The target was a bacterial protein containing a DUF4180 domain, and the sequence used may represent only one of its domains. The site was a largely helical surface, addressed by an 88-residue minibinder. All structures and binding outcomes described here were predicted in silico, not measured.

Target sequence: MTDQTRDIHGVRVLVFNAQGDKLVGERDANIFLSAIWEHEATLAVIPVSRLGDDFLDLRTRIAGEVIQKFVNYQVRLVILGDISAWTSTSKALRDFVYETNRGGSLWFVNDLPELDQKLSAAG

Starting binder: SGLDFRHVERLIRALERKGTPTAKENARLLKRYRERARRSPPSRTRAGYIRAMINIIKKLMKKAKDDDELFRMLFEALRELMRLLAEQ

Predicted structure:
Amino acid sequence: MTDQTRDIHGVRVLVFNAQGDKLVGERDANIFLSAIWEHEATLAVIPVSRLGDDFLDLRTRIAGEVIQKFVNYQVRLVILGDISAWTSTSKALRDFVYETNRGGSLWFVNDLPELDQKLSAAG
Amino acid sequence: SGLDFRHVERLIRALERKGTPTAKENARLLKRYRERARRSPPSRTRAGYIRAMINIIKKLMKKAKDDDELFRMLFEALRELMRLLAEQ
Repeated sequence: MTDQTRDIHGVRVLVFNAQGDKLVGERDANIFLSAIWEHEATLAVIPVSRLGDDFLDLRTRIAGEVIQKFVNYQVRLVILGDISAWTSTSKALRDFVYETNRGGSLWFVNDLPELDQKLSAAG
Repeated sequence: SGLDFRHVERLIRALERKGTPTAKENARLLKRYRERARRSPPSRTRAGYIRAMINIIKKLMKKAKDDDELFRMLFEALRELMRLLAEQ
């Protein structure tokens, strides 16, 4: 199984395989960023299964550091999949997801059709 | 004229300072393609030399995952080359 490129509303997207190295912290982002540039993509879709256990724990600041790195490298970040296990027990995370989905640097989507809709509305 | 390789040149110096055989080989290749590009008029041939440098840098980025400083320099050089390529 390999990562898959897609062109969605004029955006070259790299959809990462559900299996592979985990995004545990900011340093692991280079693995994903190198793949992005290999495929000449500008948007990374990372399945929830690729996130380290503490990624969605806002107290660790891991998500913020990773977002900043992706912004610095001019790559938009999308987390793909169901995160209700985390959002059901954290108001801070629910608020964070709401705010970031209104921006352009990080989106949380449940599936690829939802990403398609967000990219269509954005451009 | 106007080919500004500022970030590629910084990258070449960083690879030379690293000093491993692989880093030295990649620095030599980048220098060779940079010179070929400089000597070429705007053309598919010049674009080819710029693409060759881009390909070298992409391979280096895969190997530099654990070296943030080098990874950033590779990205800056890649962005520079992609801009130059778009101008061809």

The site comprised target N30, I31, L33, S34, W37, E38, K69, N72 and Y73 in helices, and E40 and Q74 in loops. The binder faced it with helix 3, helix 4 and the loop between them. Each design was made from the best design so far and compared with it, and its mutations, all in the binder, were kept only if the prediction improved.

## Design 1: F71I/R79S

Both mutations were in helix 4, where F71 had packed against target N30, L33, S34 and Y73, and R79 against target Q74. Predicted affinity fell sharply. The model could not place the binder with confidence, perhaps because the smaller side chains covered less of the site.

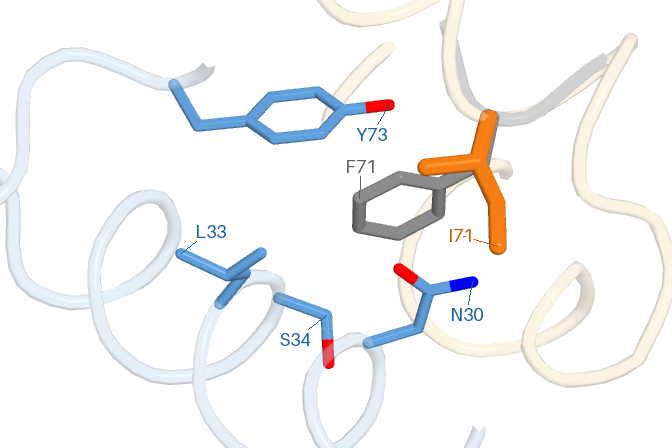
F71I (old side chain gray, new orange) is overlaid on the earlier pose beside target N30, L33, S34 and Y73 (blue). Dashes in these pictures mark polar contacts in a single prediction; the discussion ignores those that don't recur across predictions.

## Design 2: M61L/R72F

M61 in helix 3 had rested on target W37, and the backbone of R72 in helix 4 had hydrogen-bonded to target Y73. The design was a poorer predicted binder. L61 still met W37, F72 packed on Y73 without the hydrogen bond, and binder F71 gained contact with W37. These contacts did not clearly explain the decline.

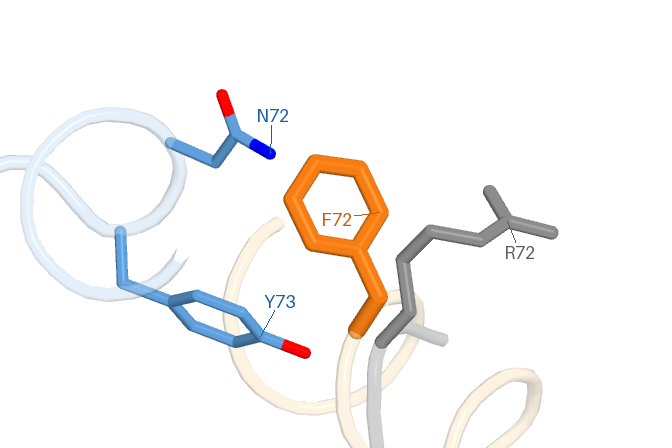
R72F is shown with target N72 and Y73.

## Design 3: R72Y/L78Q/R79E

Along helix 4, R72 had bonded to target Y73, L78 had packed on target W37, and R79 had touched target Q74. By the model, this design was much less likely to bind. No reliable pose emerged. A polar glutamine may have been a poor partner for the tryptophan ring, though any of the mutations could have contributed.

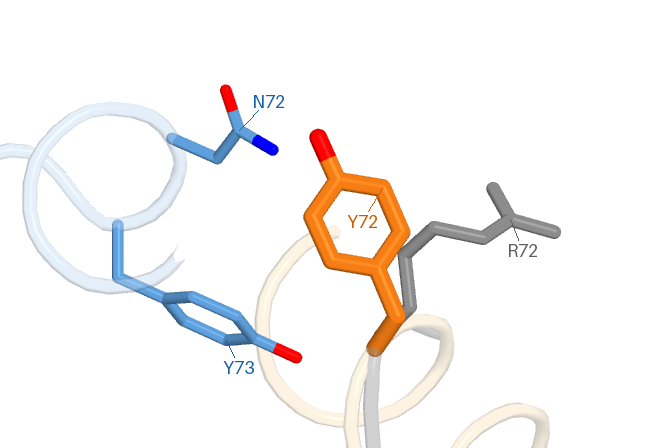
R72Y is shown with target N72 and Y73.

## Design 4: M61L/K62L/D68H

In helix 3, M61 had contacted target W37 and K62 target E38. D68 in helix 4 had formed a hydrogen bond with target N30 and a salt bridge with target K69. The combination was predicted to be strongly deleterious. Its placement was uncertain, possibly because it removed charges that complemented E38 and K69.

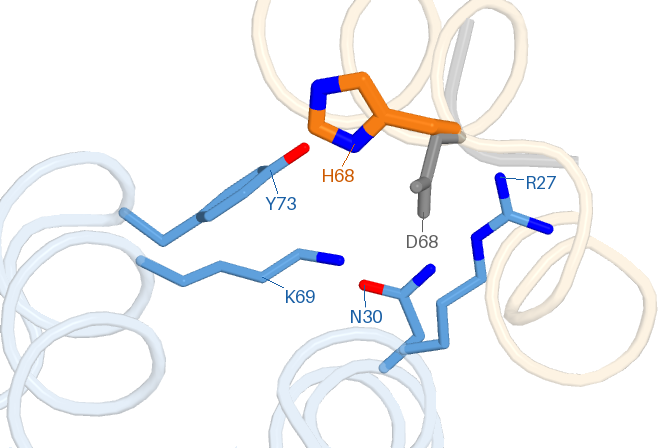
D68H is overlaid on the earlier pose near target R27, N30, K69 and Y73.

## Design 5: N26S

N26 lay in helix 2 and had no consistent contact with the target. The mutation was predicted to be neutral. S26 also stayed out of the interface. The backbone hydrogen bond from binder R72 to target Y73 disappeared, suggesting that this bond mattered little by itself.

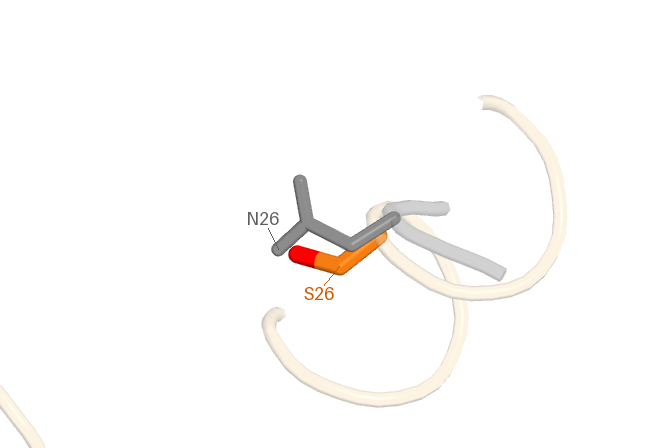
N26S is shown, with no target residue close enough to draw.

## Design 6: K62R/K65M/F75L

K62 had touched target E38. The loop residue K65 had packed on target N30 and I31, with its backbone hydrogen-bonded to N30, and F75 in helix 4 had lain against target W37 and Y73. Predicted affinity dropped steeply. The model found no dependable binding mode. Leucine may have been too small to span both aromatic residues, but it was not tested alone.

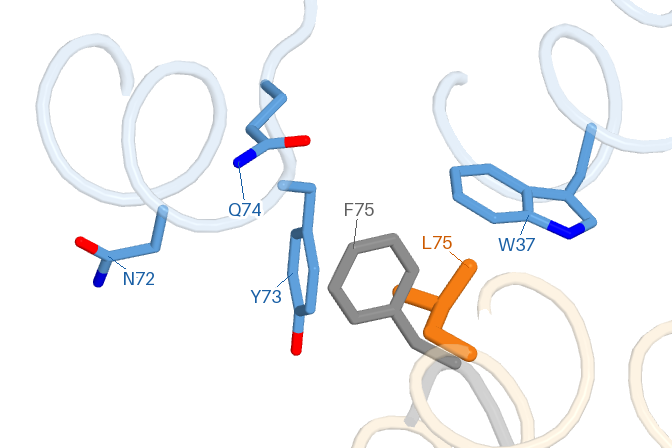
F75L is shown with target W37, N72, Y73 and Q74.

## Design 7: R72N

R72 had bonded to target Y73 through its backbone. This single mutation was expected to hurt binding. The new asparagine still hydrogen-bonded to Y73, so a polar link was apparently not enough. Its shorter side chain may have covered the tyrosine less well.

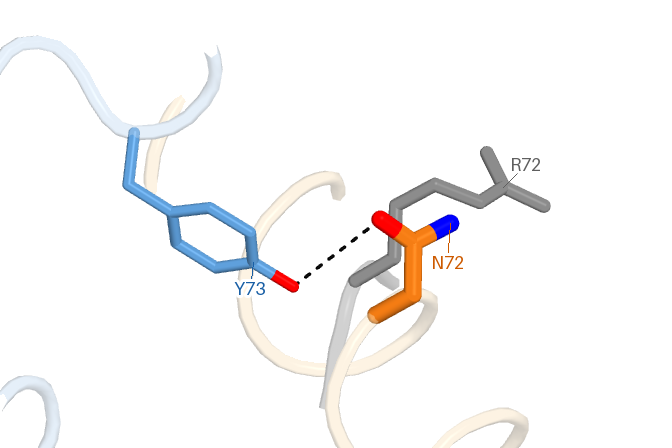
R72N is shown with target Y73.

## Design 8: K62Y/D68H/R72L

The original residues had engaged the target at E38 (from K62), N30 and K69 (from D68), and Y73 (from R72). The result was a far poorer predicted binder. Its pose was unresolved. As in design 4, histidine could not supply the negative charge opposite K69, one plausible cause among several.

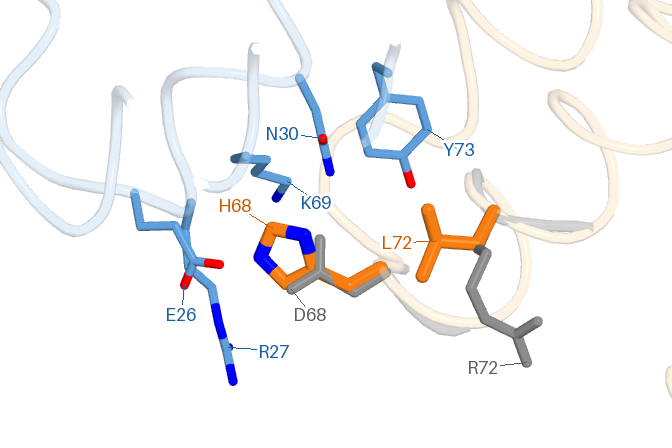
D68H and R72L are overlaid on the earlier pose near target N30, K69 and Y73.

## Design 9: K58I/D68E/R72E

K58 in helix 3 had formed a salt bridge with target E40, D68 had paired with target N30 and K69, and R72 with target Y73. The model rated the design less likely to bind. E68 preserved the aspartate's interactions, but I58 packed on target E38 with no salt bridge, E72 only grazed Y73, and binder F71 lost target S34. The cost therefore probably arose at positions 58 or 72.

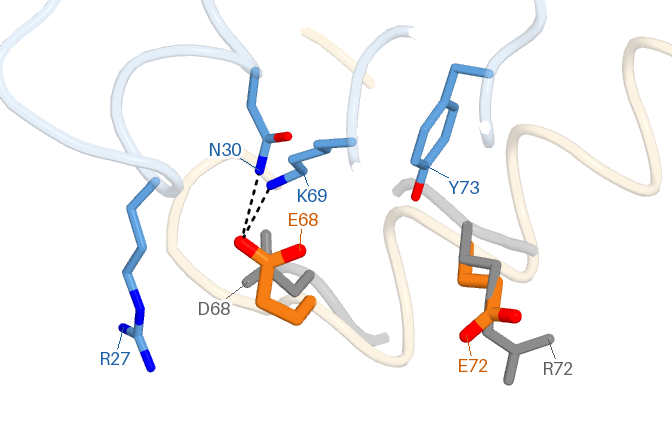
D68E and R72E are shown with target R27, N30, K69 and Y73.

## Design 10: K65M/R79F

K65 had contacted target N30 and I31, while R79 had lain against target Q74. Together the mutations were expected to hurt considerably. No trustworthy complex was obtained. Phenylalanine may have suited the polar Q74 poorly, although its effect could not be separated from that of methionine.

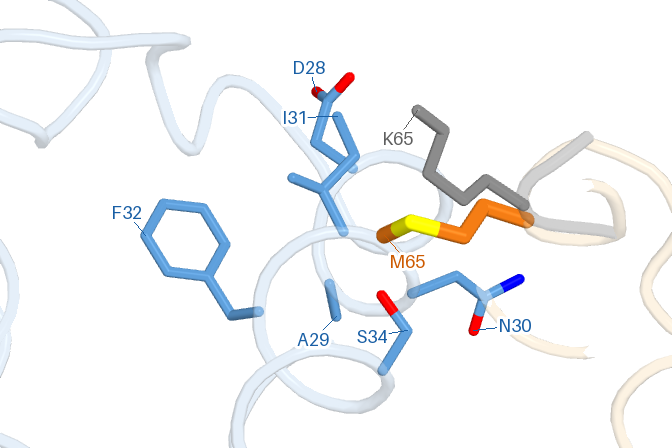
K65M is overlaid on the earlier pose near target N30, I31 and S34.

## Design 11: K58H/D68Q/F75V

K58 and D68 had formed salt bridges with target E40 and K69, respectively, and F75 had packed on target W37 and Y73. A large fall in predicted affinity followed. The binder could not be docked convincingly, plausibly because the charge pairs and an aromatic ring were removed together.

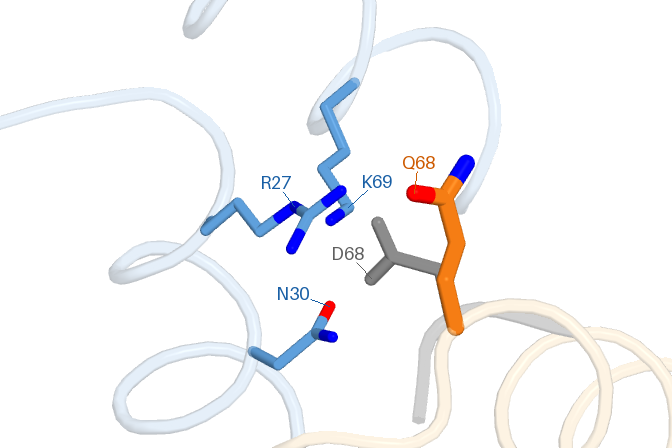
D68Q is overlaid on the earlier pose near target R27, N30 and K69.

## Design 12: K65L/R72F

K65 had packed on target N30 and I31. Its backbone had bonded to N30, and that of R72 to target Y73. By the model, the design was much more likely to bind, and it became the best design so far.

L65 retained the lysine's contacts, and F72 kept the backbone bond while also packing on Y73. Binder K58 now packed on target E38 and bonded to its backbone, and binder R79 gained a hydrogen bond to target Q74. Leucine probably suited the nonpolar I31, and phenylalanine the tyrosine ring. However, R72F had also appeared in the poorer design 2, and neither mutation was tested alone.

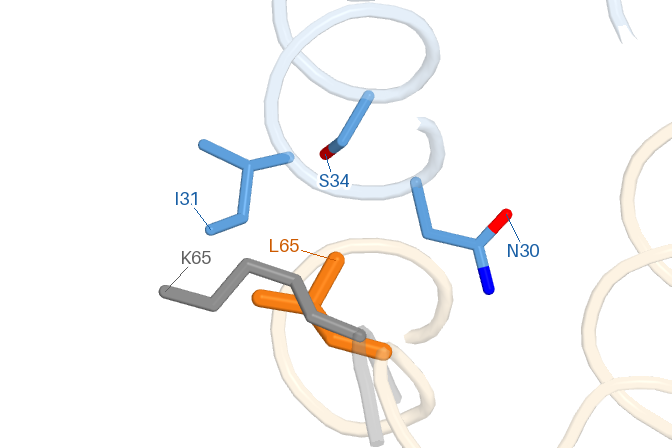
K65L is shown with target N30, I31 and S34.

## Design 13: R51E/M61F/F71Q

In design 12, R51 in helix 3 had formed a salt bridge with target E40, M61 had touched target W37, and F71 had covered target N30, L33, S34 and Y73. The mutations were predicted to be highly deleterious. The model gave no credible pose. E51 may have repelled E40, and glutamine lacked the ring that had filled the patch around L33.

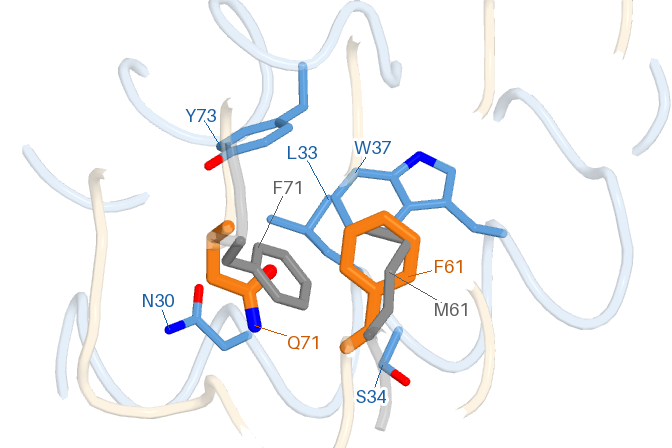
F71Q and M61F are shown with target N30, L33, S34, W37 and Y73.

## Design 14: K62P

K62 had formed a salt bridge with target E38 in design 12. Predicted affinity fell substantially. P62 merely brushed target S34, binder R51 lost its salt bridge with target E40, and binder K58 lost its contacts with E38. Proline lacks a backbone amide hydrogen and probably distorted helix 3, which would explain the wider damage.

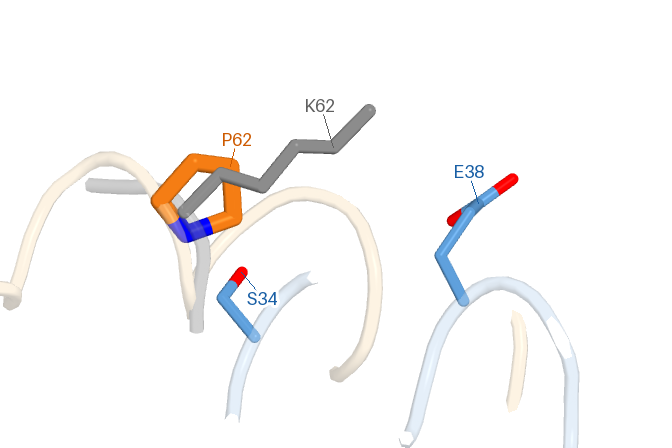
K62P is shown with target S34 and E38.

## Design 15: T22E/M61F/F71Y

T22 in helix 2 had made no lasting target contact, M61 had rested on target W37, and F71 on target N30, L33, S34 and Y73. This was a better predicted binder, and all three mutations were carried forward.

Y71 still packed on N30, L33 and Y73, and added hydrogen bonds to S34, W37 and the backbones of N30 and S34. F61 packed on W37, E22 remained outside the interface, and binder K58 and M82 stopped packing on target E40. The tyrosine hydroxyl offered a likely explanation, since it satisfied polar groups without sacrificing the ring, but its contribution was not isolated.

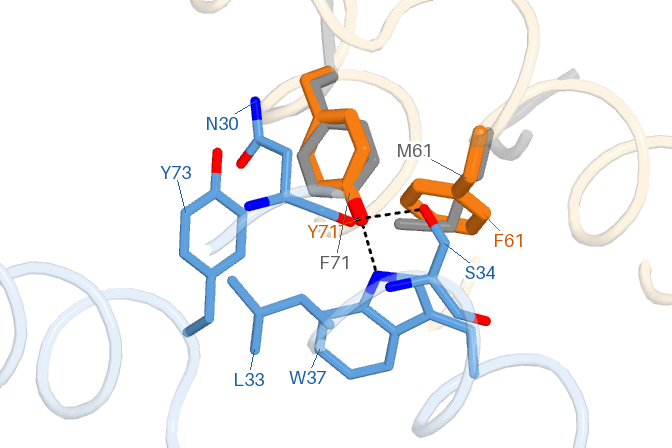
F71Y and M61F are shown with target N30, L33, S34, W37 and Y73.

## Design 16: L65Y/D68T/Y71I

All three original residues had contacted target N30. L65 had also touched target I31, D68 had paired with target K69, and Y71 had reached target L33, S34, W37 and Y73. The changes were expected to hurt binding severely. No well-defined pose remained. Threonine could not form the salt bridge, and isoleucine had neither ring nor hydroxyl, so several losses probably combined.

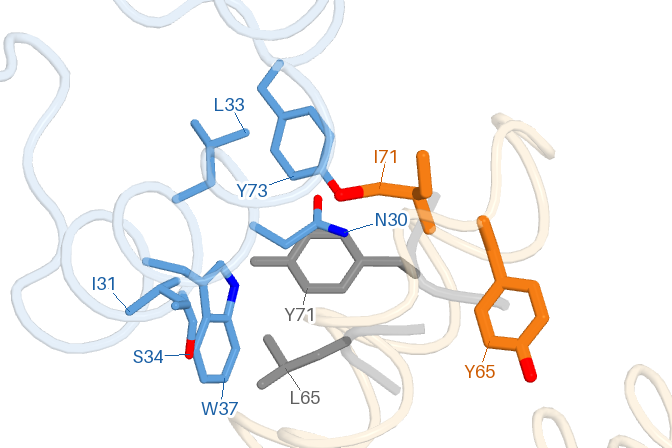
Y71I and L65Y are shown with target N30, I31, L33, S34, W37 and Y73.

## Design 17: L78F

L78 in helix 4 had packed against target W37. Predicted affinity rose, making this the best design so far. F78 kept that contact, and binder K58 and M82 again packed on target E40. The broader aromatic face probably fitted the tryptophan better and may have helped seat the neighboring residues.

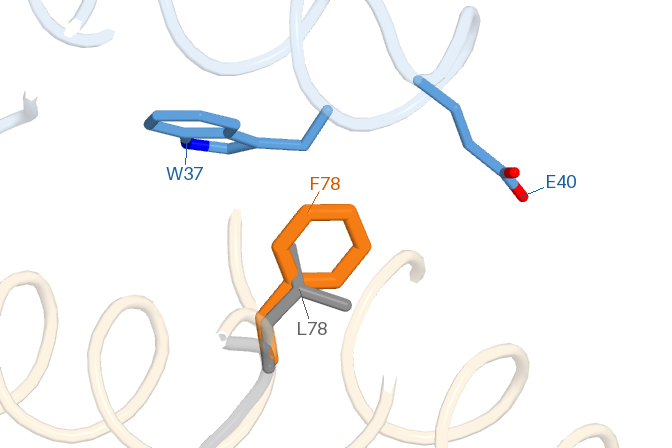
L78F is shown with target W37 and E40.

## Design 18: F78M/R79A

F78 had lain on target W37, and R79 had packed on and hydrogen-bonded to target Q74. The model judged this design far less likely to bind. Its position on the target was unreliable. Methionine gave up the aromatic face and alanine could not reproduce the arginine's bond, so either may have been responsible.

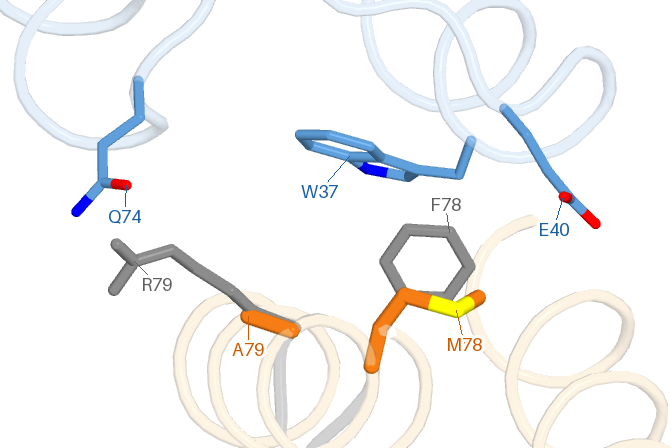
R79A and F78M are overlaid on the earlier pose near target W37, E40 and Q74.

## Final design and target preferences

Design 17 was the best overall, carrying T22E/M61F/K65L/F71Y/R72F/L78F. It was a far better predicted binder than the starting design, and its interface was modelled with confidence.

Final binder: SGLDFRHVERLIRALERKGTPEAKENARLLKRYRERARRSPPSRTRAGYIRAMINIIKKLFKKALDDDELYFMLFEAFRELMRLLAEQ

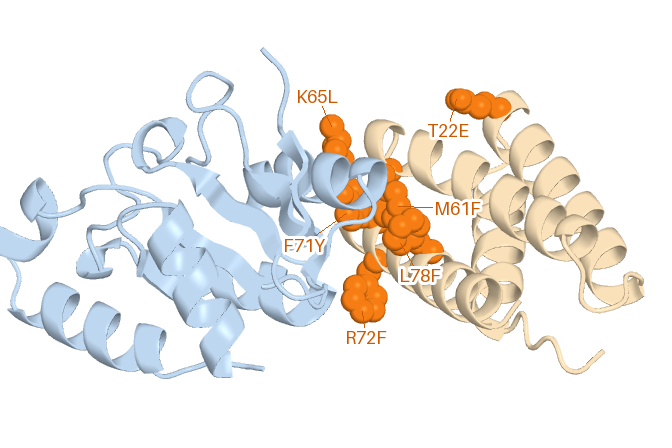
The final complex is shown with the target pale blue, the binder pale orange and the mutated side chains as orange spheres.

The predictions favored an aromatic center around target W37 and Y73. Binder F61, F75 and F78 packed on W37, while F72 and F75 packed on Y73. Tyrosine at 71 combined packing with hydrogen bonds around target N30, S34 and W37, and leucine at 65 suited target I31. Of the retained mutations, only L78F was tested alone.

Around this center, the model favored complementary polar groups: R51 and K58 opposite target E40, an acidic residue at 68 for target N30 and K69, and R79 for target Q74. Binder M82 added packing on E40.

The predictions argued against proline at 62 and asparagine at 72, each tested singly. Designs that removed the ring at 71 or 75, put glutamine or methionine at 78, neutralized 68, or replaced R51, K58 or R79 were also predicted to bind less well, although these changes always came with others.